# Fitting a nanobody to a Trp-rich protein

How can a binder cover exposed hydrophobic side chains while satisfying the charges beside them? That problem is posed by a site, formed mostly of strands, on a TIGR02450 family Trp-rich protein from Gammaproteobacteria. All structures and binding outcomes here are computational predictions, and none has been measured.

Target sequence: MNRIHPKALYGSKWTKTHVEGKERHFMVIDVEFDENQKVTRCLIQAVINHRLFPIDWRELKNQENWIMGWK

Starting nanobody: QLQLVESGGGLVQAGGSLRLSCTASGSVIVWGWFRQGPGKEREFVASIVISRGKTYYVDSVKGRFTISRDNAKNTLYLQMNSLKSEDTAVYYCAAFTETSGEYYDHWGKGTRVTVSS

Predicted complex (target, then binder):
Amino acid sequence: MNRIHPKALYGSKWTKTHVEGKERHFMVIDVEFDENQKVTRCLIQAVINHRLFPIDWRELKNQENWIMGWK
Amino acid sequence: QLQLVESGGGLVQAGGSLRLSCTASGSVIVWGWFRQGPGKEREFVASIVISRGKTYYVDSVKGRFTISRDNAKNTLYLQMNSLKSEDTAVYYCAAFTETSGEYYDHWGKGTRVTVSS
Repeated sequence: MNRIHPKALYGSKWTKTHVEGKERHFMVIDVEFDENQKVTRCLIQAVINHRLFPIDWRELKNQENWIMGWK
Repeated sequence: QLQLVESGGGLVQAGGSLRLSCTASGSVIVWGWFRQGPGKEREFVASIVISRGKTYYVDSVKGRFTISRDNAKNTLYLQMNSLKSEDTAVYYCAAFTETSGEYYDHWGKGTRVTVSS
């Protein structure tokens, strides 16, 4: 399980383990929190084409699908 | 429904400058510019994340183009300097507003930029 805390999400870099097309590297470009410090929006951007994906940030913990960093 | 209206396109000589504008009728999360040259696929040019002010550029325009916004006018700008013939394209304003399954979910009709040698 990848170790990532909600406060460290913004600007974090990720590699998808099962590359679809040319979209291998991603970066978290927007994170919103509610009044209880729970994440309400996590937006990642594919580096190669700047496509935007809303994601449940907890999916990034799954090391079968995501590697921390641009590898 | 969000509307995006571009303006500022035209004919300019290589080495010249243009500023494109895009006015939005509502709020956006990510706001940007794409372009489509003759016989080419549409490509990303620049974007700004509204909440944080962070900007992103395609490598071919870094140092020449600057994306910015005016919150009071709800207007996005693209300042294009040192224009080259390969910058000739229809330029589209695009917005992401968190529509499910969409990456940029609102698009303007485009404004044509022609760079002559």

Numbering is sequential along each chain, not by an antibody scheme. The nanobody's binding loops are CDR1, CDR2 and CDR3, and each candidate is built on, and compared with, the best design so far.

## Candidate 1

What follows from p.Val28Thr in CDR1 with p.Phe96Tyr, p.Glu98Tyr and p.Asp105Glu in CDR3?

The set is predicted to be severely damaging. Originally, binder Phe96 rests against target Leu43, Leu52 and Pro54, and binder Glu98 pairs with target Arg41; the other two positions lack stable contacts. Losing that salt bridge may matter, but the candidate cannot be placed reliably and no replacement is isolated.

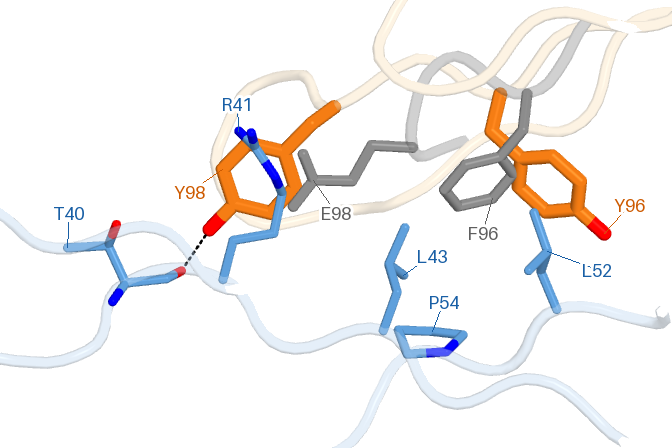
Replacements p.Phe96Tyr and p.Glu98Tyr (old side chains gray, new orange) beside target Arg41, Leu43, Leu52 and Pro54 (blue). These views use one predicted model apiece and draw its polar contacts as dashes; a bond that most other predictions lack is treated as absent in the text.

## Candidate 2

How does p.Phe96Trp fare alone?

It is expected to reduce affinity sharply. No dependable binding mode remains, suggesting that the double ring fits poorly against target Leu43, Leu52 and Pro54.

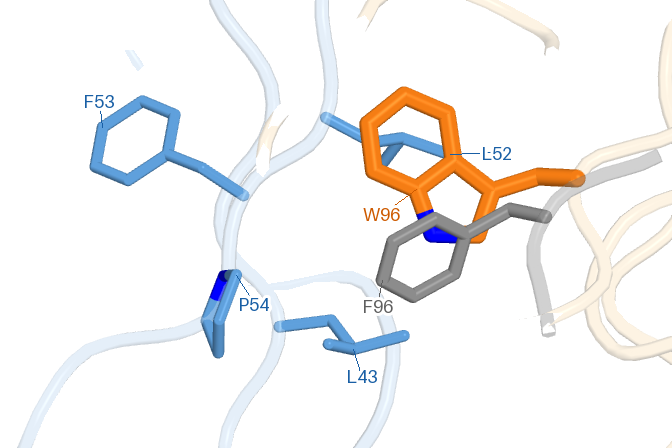
Replacement p.Phe96Trp beside target Leu43, Leu52 and Pro54.

## Candidate 3

What about p.Tyr56Glu, just past CDR2, with p.Tyr104Val in CDR3?

This pair is predicted to be damaging. Binder Tyr56 covers target Met27 and Ile29, while binder Tyr104 meets target Leu52. The new arrangement is uncertain, but a carboxylate and a shorter side chain plausibly cover these nonpolar surfaces less well.

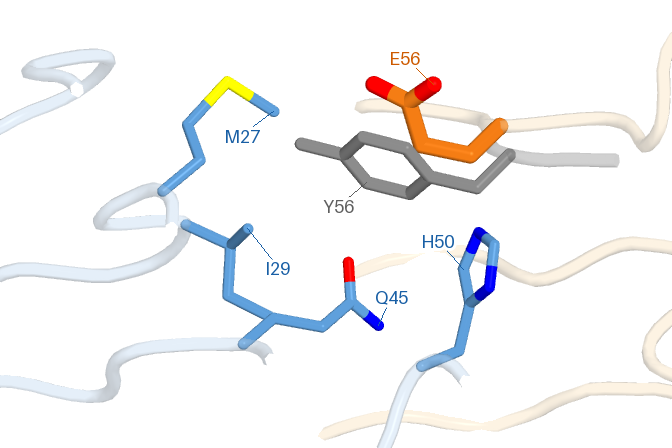
Replacement p.Tyr56Glu beside target Met27, Ile29, Gln45 and His50.

## Candidate 4

Do p.Ile29Trp in CDR1 and p.Ser51Arg in CDR2 help or hurt?

Together they are expected to enhance affinity, and both carry forward. Where isoleucine touches only target Arg41, tryptophan also reaches target Leu43 and hydrogen-bonds to Asp30. Arginine exchanges serine's hydrogen bond to target Asp30 for salt bridges with Asp30 and Glu32, plus a bond to the Val31 backbone. Both seem suited to this acidic stretch, though their contributions cannot be separated.

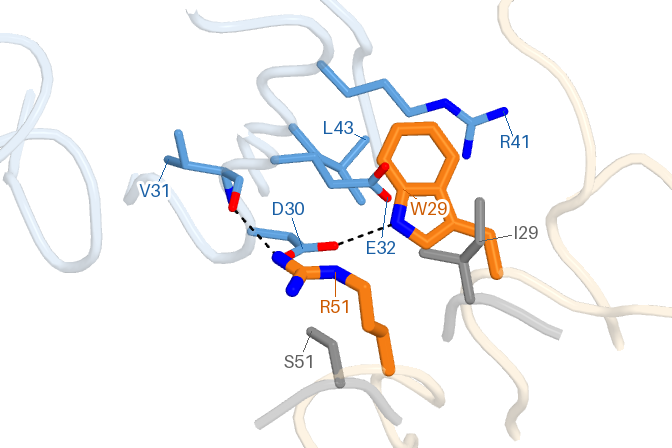
Replacements p.Ile29Trp and p.Ser51Arg beside target Asp30, Val31, Glu32, Arg41 and Leu43.

## Candidate 5

What happens with p.Tyr56Gly and p.Phe96Leu?

Reduced affinity is expected. Glycine abandons target Met27 and Ile29, and leucine keeps target Leu43 and Pro54 but misses Leu52. Binder Arg51 also loses its bonds to target Asp30 and Val31. New packing elsewhere apparently cannot compensate.

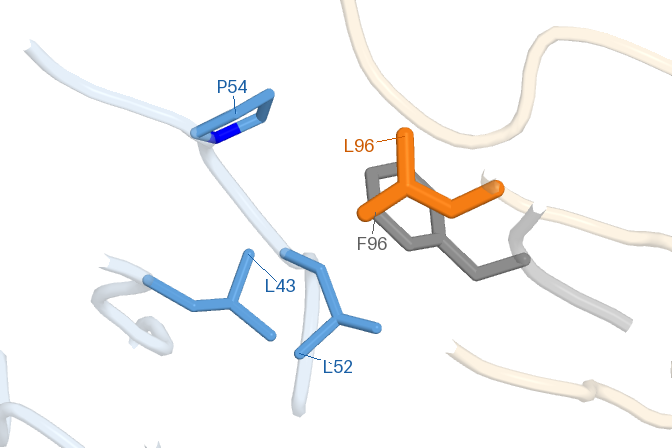
Replacement p.Phe96Leu beside target Leu43, Leu52 and Pro54.

## Candidate 6

How do p.Arg51Asn, p.Arg52Ile and p.Lys54Glu in CDR2 fare alongside p.Phe96Leu?

They are predicted to be highly damaging. Beforehand, both binder arginines pair with target Asp30, and one also with Glu32, while binder Lys54 only grazes target Tyr10. No reliable complex emerges, possibly because CDR2 turns from positive to negative opposite an acidic strand.

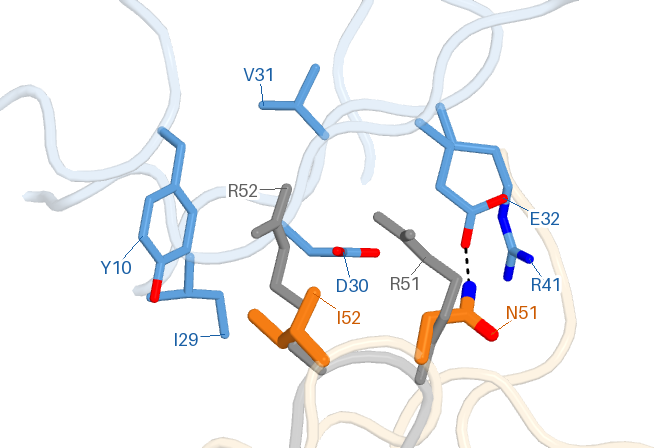
Replacements p.Arg51Asn and p.Arg52Ile beside target Tyr10, Asp30, Val31 and Glu32.

## Candidate 7

What is the effect of p.Tyr56Thr with p.Phe96Asp?

A steep reduction in affinity is expected. The rings covering target Met27, Ile29 and the patch around Leu52 give way to small polar groups. The resulting geometry is unresolved, but burying aspartate among leucines would probably be costly.

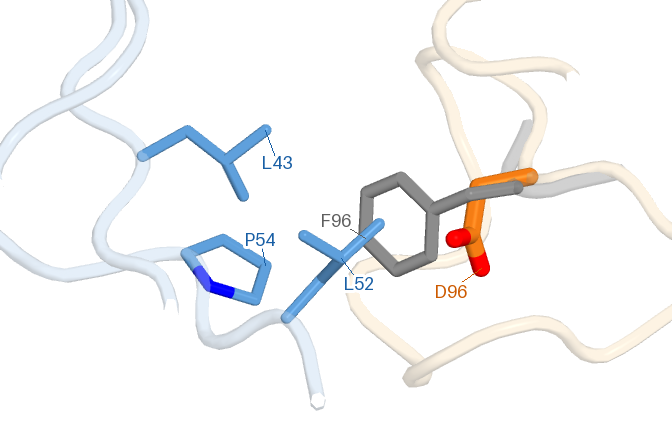
Replacement p.Phe96Asp, overlaid on the earlier design's pose, beside target Leu43, Leu52 and Pro54.

## Candidate 8

Does p.Asp105Tyr, late in CDR3, make a difference?

It is predicted to be strongly advantageous and is kept. Aspartate has no lasting partner, whereas tyrosine lies against target Leu52 and hydrogen-bonds to its backbone. Binder Tyr104 gives up that leucine, and binder Tyr103 shifts its packing from target Arg51 to Pro54. Tyrosine probably suits a strand offering both nonpolar surface and free backbone groups.

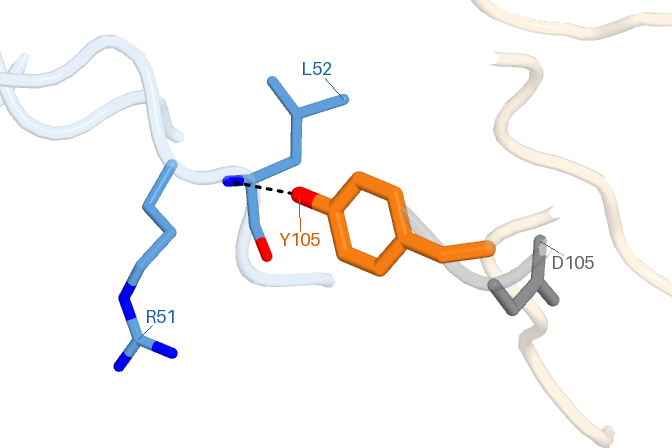
Replacement p.Asp105Tyr beside target Arg51 and Leu52.

## Candidate 9

What comes of p.Val28Ala in CDR1 and p.Ser100Gly in CDR3?

Enhanced affinity is expected, so both join the best design so far. Neither position holds onto the target before or after. Binder Trp29 newly touches target Cys42, but the contacts do not clearly explain the gain.

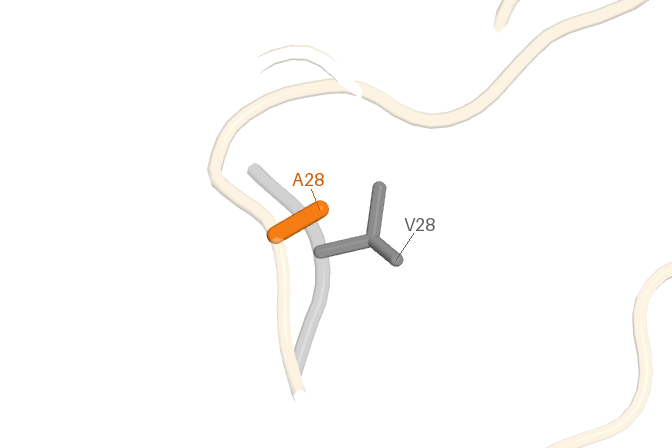
Replacement p.Val28Ala, with no target residue close enough to draw.

## Candidate 10

How does the design respond to p.Trp29Phe and p.Tyr103Gln?

The pair is predicted to be very damaging. Binder Trp29 bonds to target Asp30 and spans Arg41, Cys42, Leu43 and Pro54; binder Tyr103 bonds to target Arg41 and meets Pro54. The candidate has no trustworthy placement. Phenylalanine's lack of a hydrogen-bond donor and glutamine's lack of a ring could both contribute.

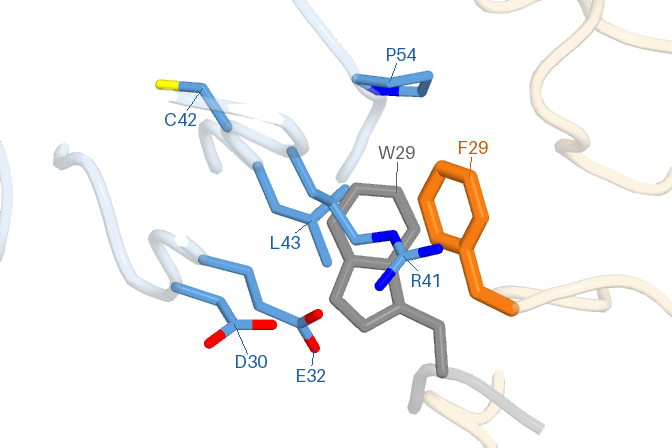
Replacement p.Trp29Phe beside target Asp30, Arg41, Cys42, Leu43 and Pro54.

## Candidate 11

Where do p.Trp29Val and p.Arg52Asn lead?

They are expected to reduce affinity greatly. Of tryptophan's partners, valine retains only target Arg41. Asparagine bonds to target Tyr10 but loses arginine's links to Asp30 and the Val31 backbone. Binder Arg51 also ends up near target Arg41, where like charges may repel.

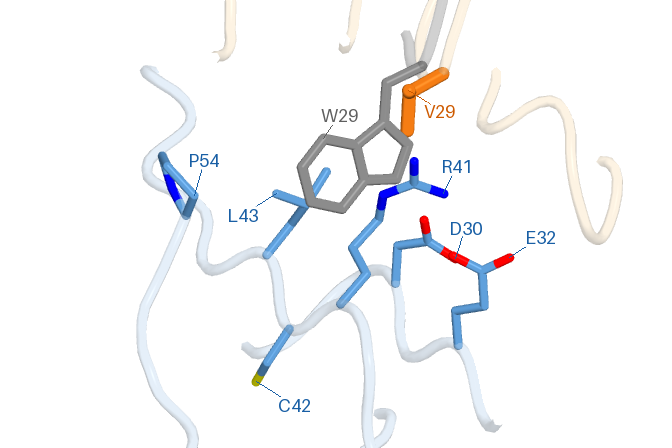
Replacement p.Trp29Val beside target Asp30, Arg41, Cys42, Leu43 and Pro54.

## Candidate 12

What results from p.Arg51Gly with p.Phe96His?

This combination is predicted to be severely damaging. It removes a salt bridge to target Glu32 and makes the ring facing target Leu52 and Pro54 smaller and more polar. Either change might explain why no convincing complex is found.

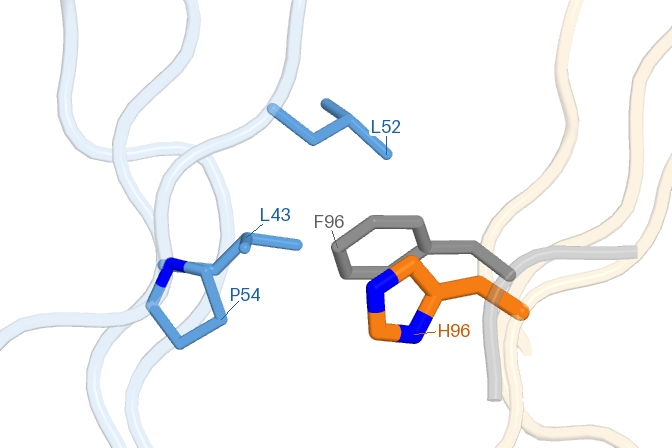
Replacement p.Phe96His, overlaid on the earlier design's pose, beside target Leu43, Leu52 and Pro54.

## Candidate 13

Do p.Arg52Tyr and p.Tyr56Leu help or hurt?

Affinity is expected to fall substantially. Tyrosine preserves contact with target Tyr10 and the Val31 backbone but cannot form arginine's salt bridge to Asp30. Leucine meets target His50 instead of Ile29, and binder Trp29 loses several contacts, so the harm may extend beyond the missing charge.

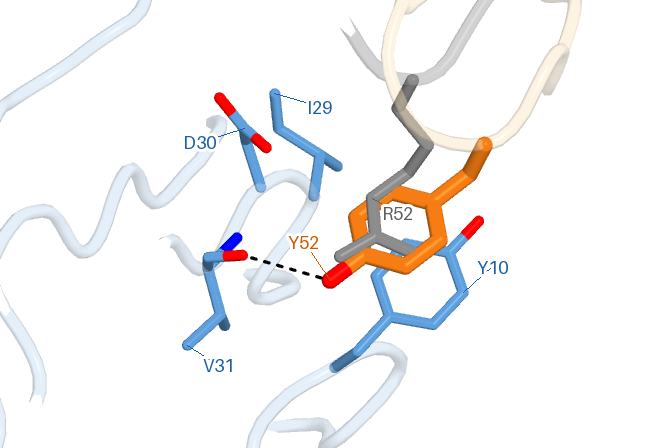
Replacement p.Arg52Tyr beside target Tyr10, Ile29, Asp30 and Val31.

## Candidate 14

What about the CDR1 neighbors p.Trp29Glu and p.Val30Ile?

They are predicted to be highly damaging. Glutamate would put negative charge near target Asp30, where tryptophan donates a hydrogen bond, and isoleucine enlarges the side chain touching target Leu52. Repulsion is plausible, though the new contacts cannot be established.

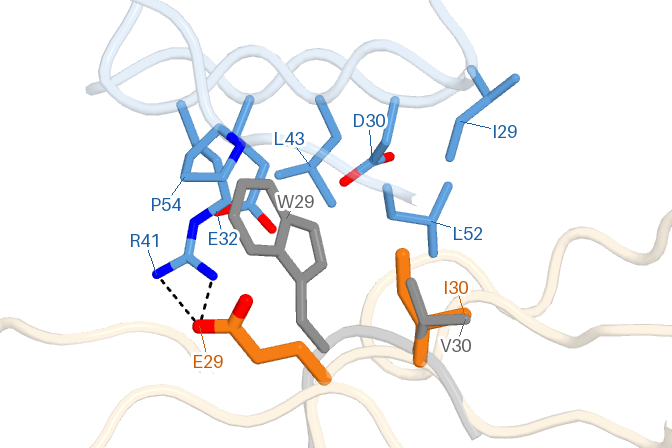
Replacements p.Trp29Glu and p.Val30Ile beside target Asp30, Arg41, Leu43 and Leu52.

## Candidate 15

How do p.Trp31Met, p.Gly53Arg, p.Tyr56Trp and p.Phe96Tyr fare together?

The set is predicted to be advantageous, and all four carry forward. At binder position 56, tryptophan extends coverage from target Ile29 to Met27 and Gln45 as well. Binder Tyr96 keeps target Leu52 and Pro54 and adds a hydrogen bond to the Leu52 backbone. Binder positions 31 and 53 remain without stable contacts, making the rings likelier, though unproven, contributors.

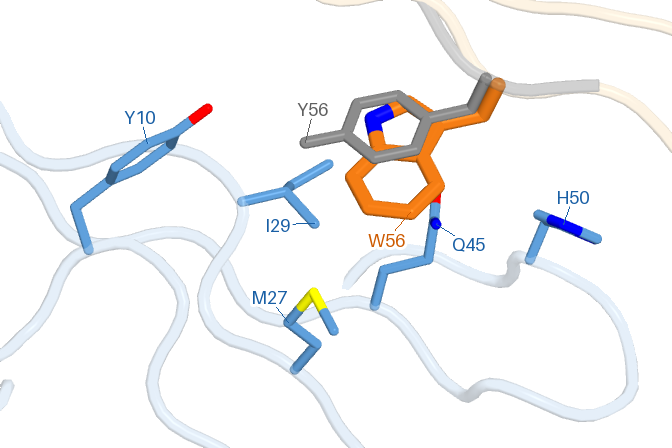
Replacement p.Tyr56Trp beside target Met27, Ile29 and Gln45.

## Candidate 16

Does p.Val49Leu in CDR2 make a difference?

It is expected to reduce affinity sharply. Leucine touches target Ile29 and Asp30 just as valine does, yet binder Trp56 loses target Met27 and binder Tyr105 loses target Leu52. The longer side chain may nudge the surfaces out of alignment.

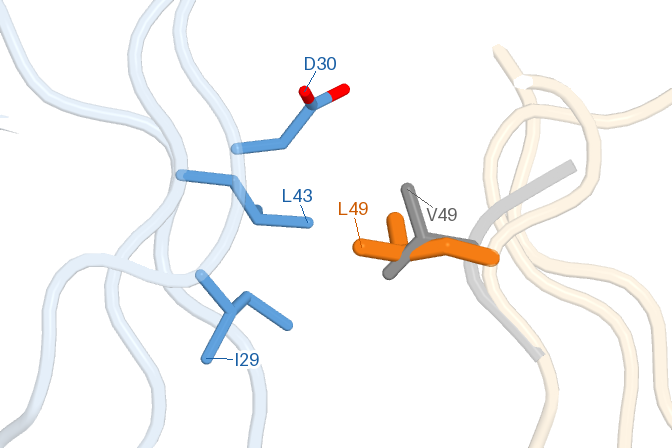
Replacement p.Val49Leu beside target Ile29, Asp30 and Leu43.

## What this target wants

Candidate 15 is the best design overall, with a confidently modelled interface and far better predicted binding than the start.

Final sequence: QLQLVESGGGLVQAGGSLRLSCTASGSAWVMGWFRQGPGKEREFVASIVIRRRKTWYVDSVKGRFTISRDNAKNTLYLQMNSLKSEDTAVYYCAAYTETGGEYYYHWGKGTRVTVSS

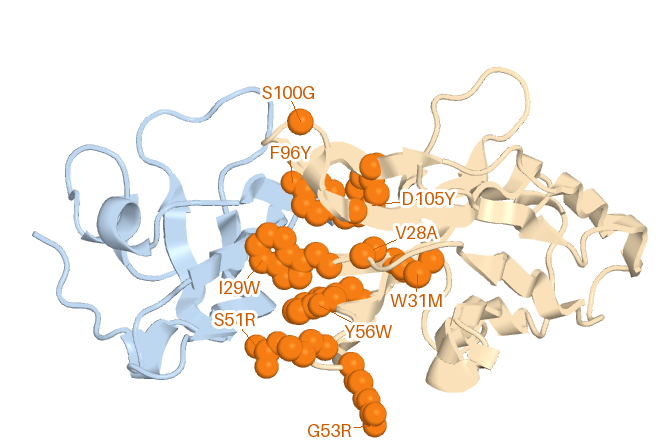
The final complex, with the target pale blue, the binder pale orange and side chains that differ from the start as orange spheres.

The predictions favor aromatic side chains that combine packing with hydrogen bonding. Binder Trp29 links target Asp30 to the surface around Leu43, while binder Tyr96, Tyr103 and Tyr105 cover target Leu52 and Pro54. Binder Trp56 covers target Met27, Ile29 and Gln45. Among the gains, only that from p.Asp105Tyr is isolated.

They also favor arginines at binder positions 51 and 52, opposite target Glu32 and Asp30, and a compact valine at binder position 49. They disfavor leucine at that position and tryptophan at binder position 96. Judging from combined replacements, they also disfavor removing those arginines or trading the interface rings for small or acidic side chains.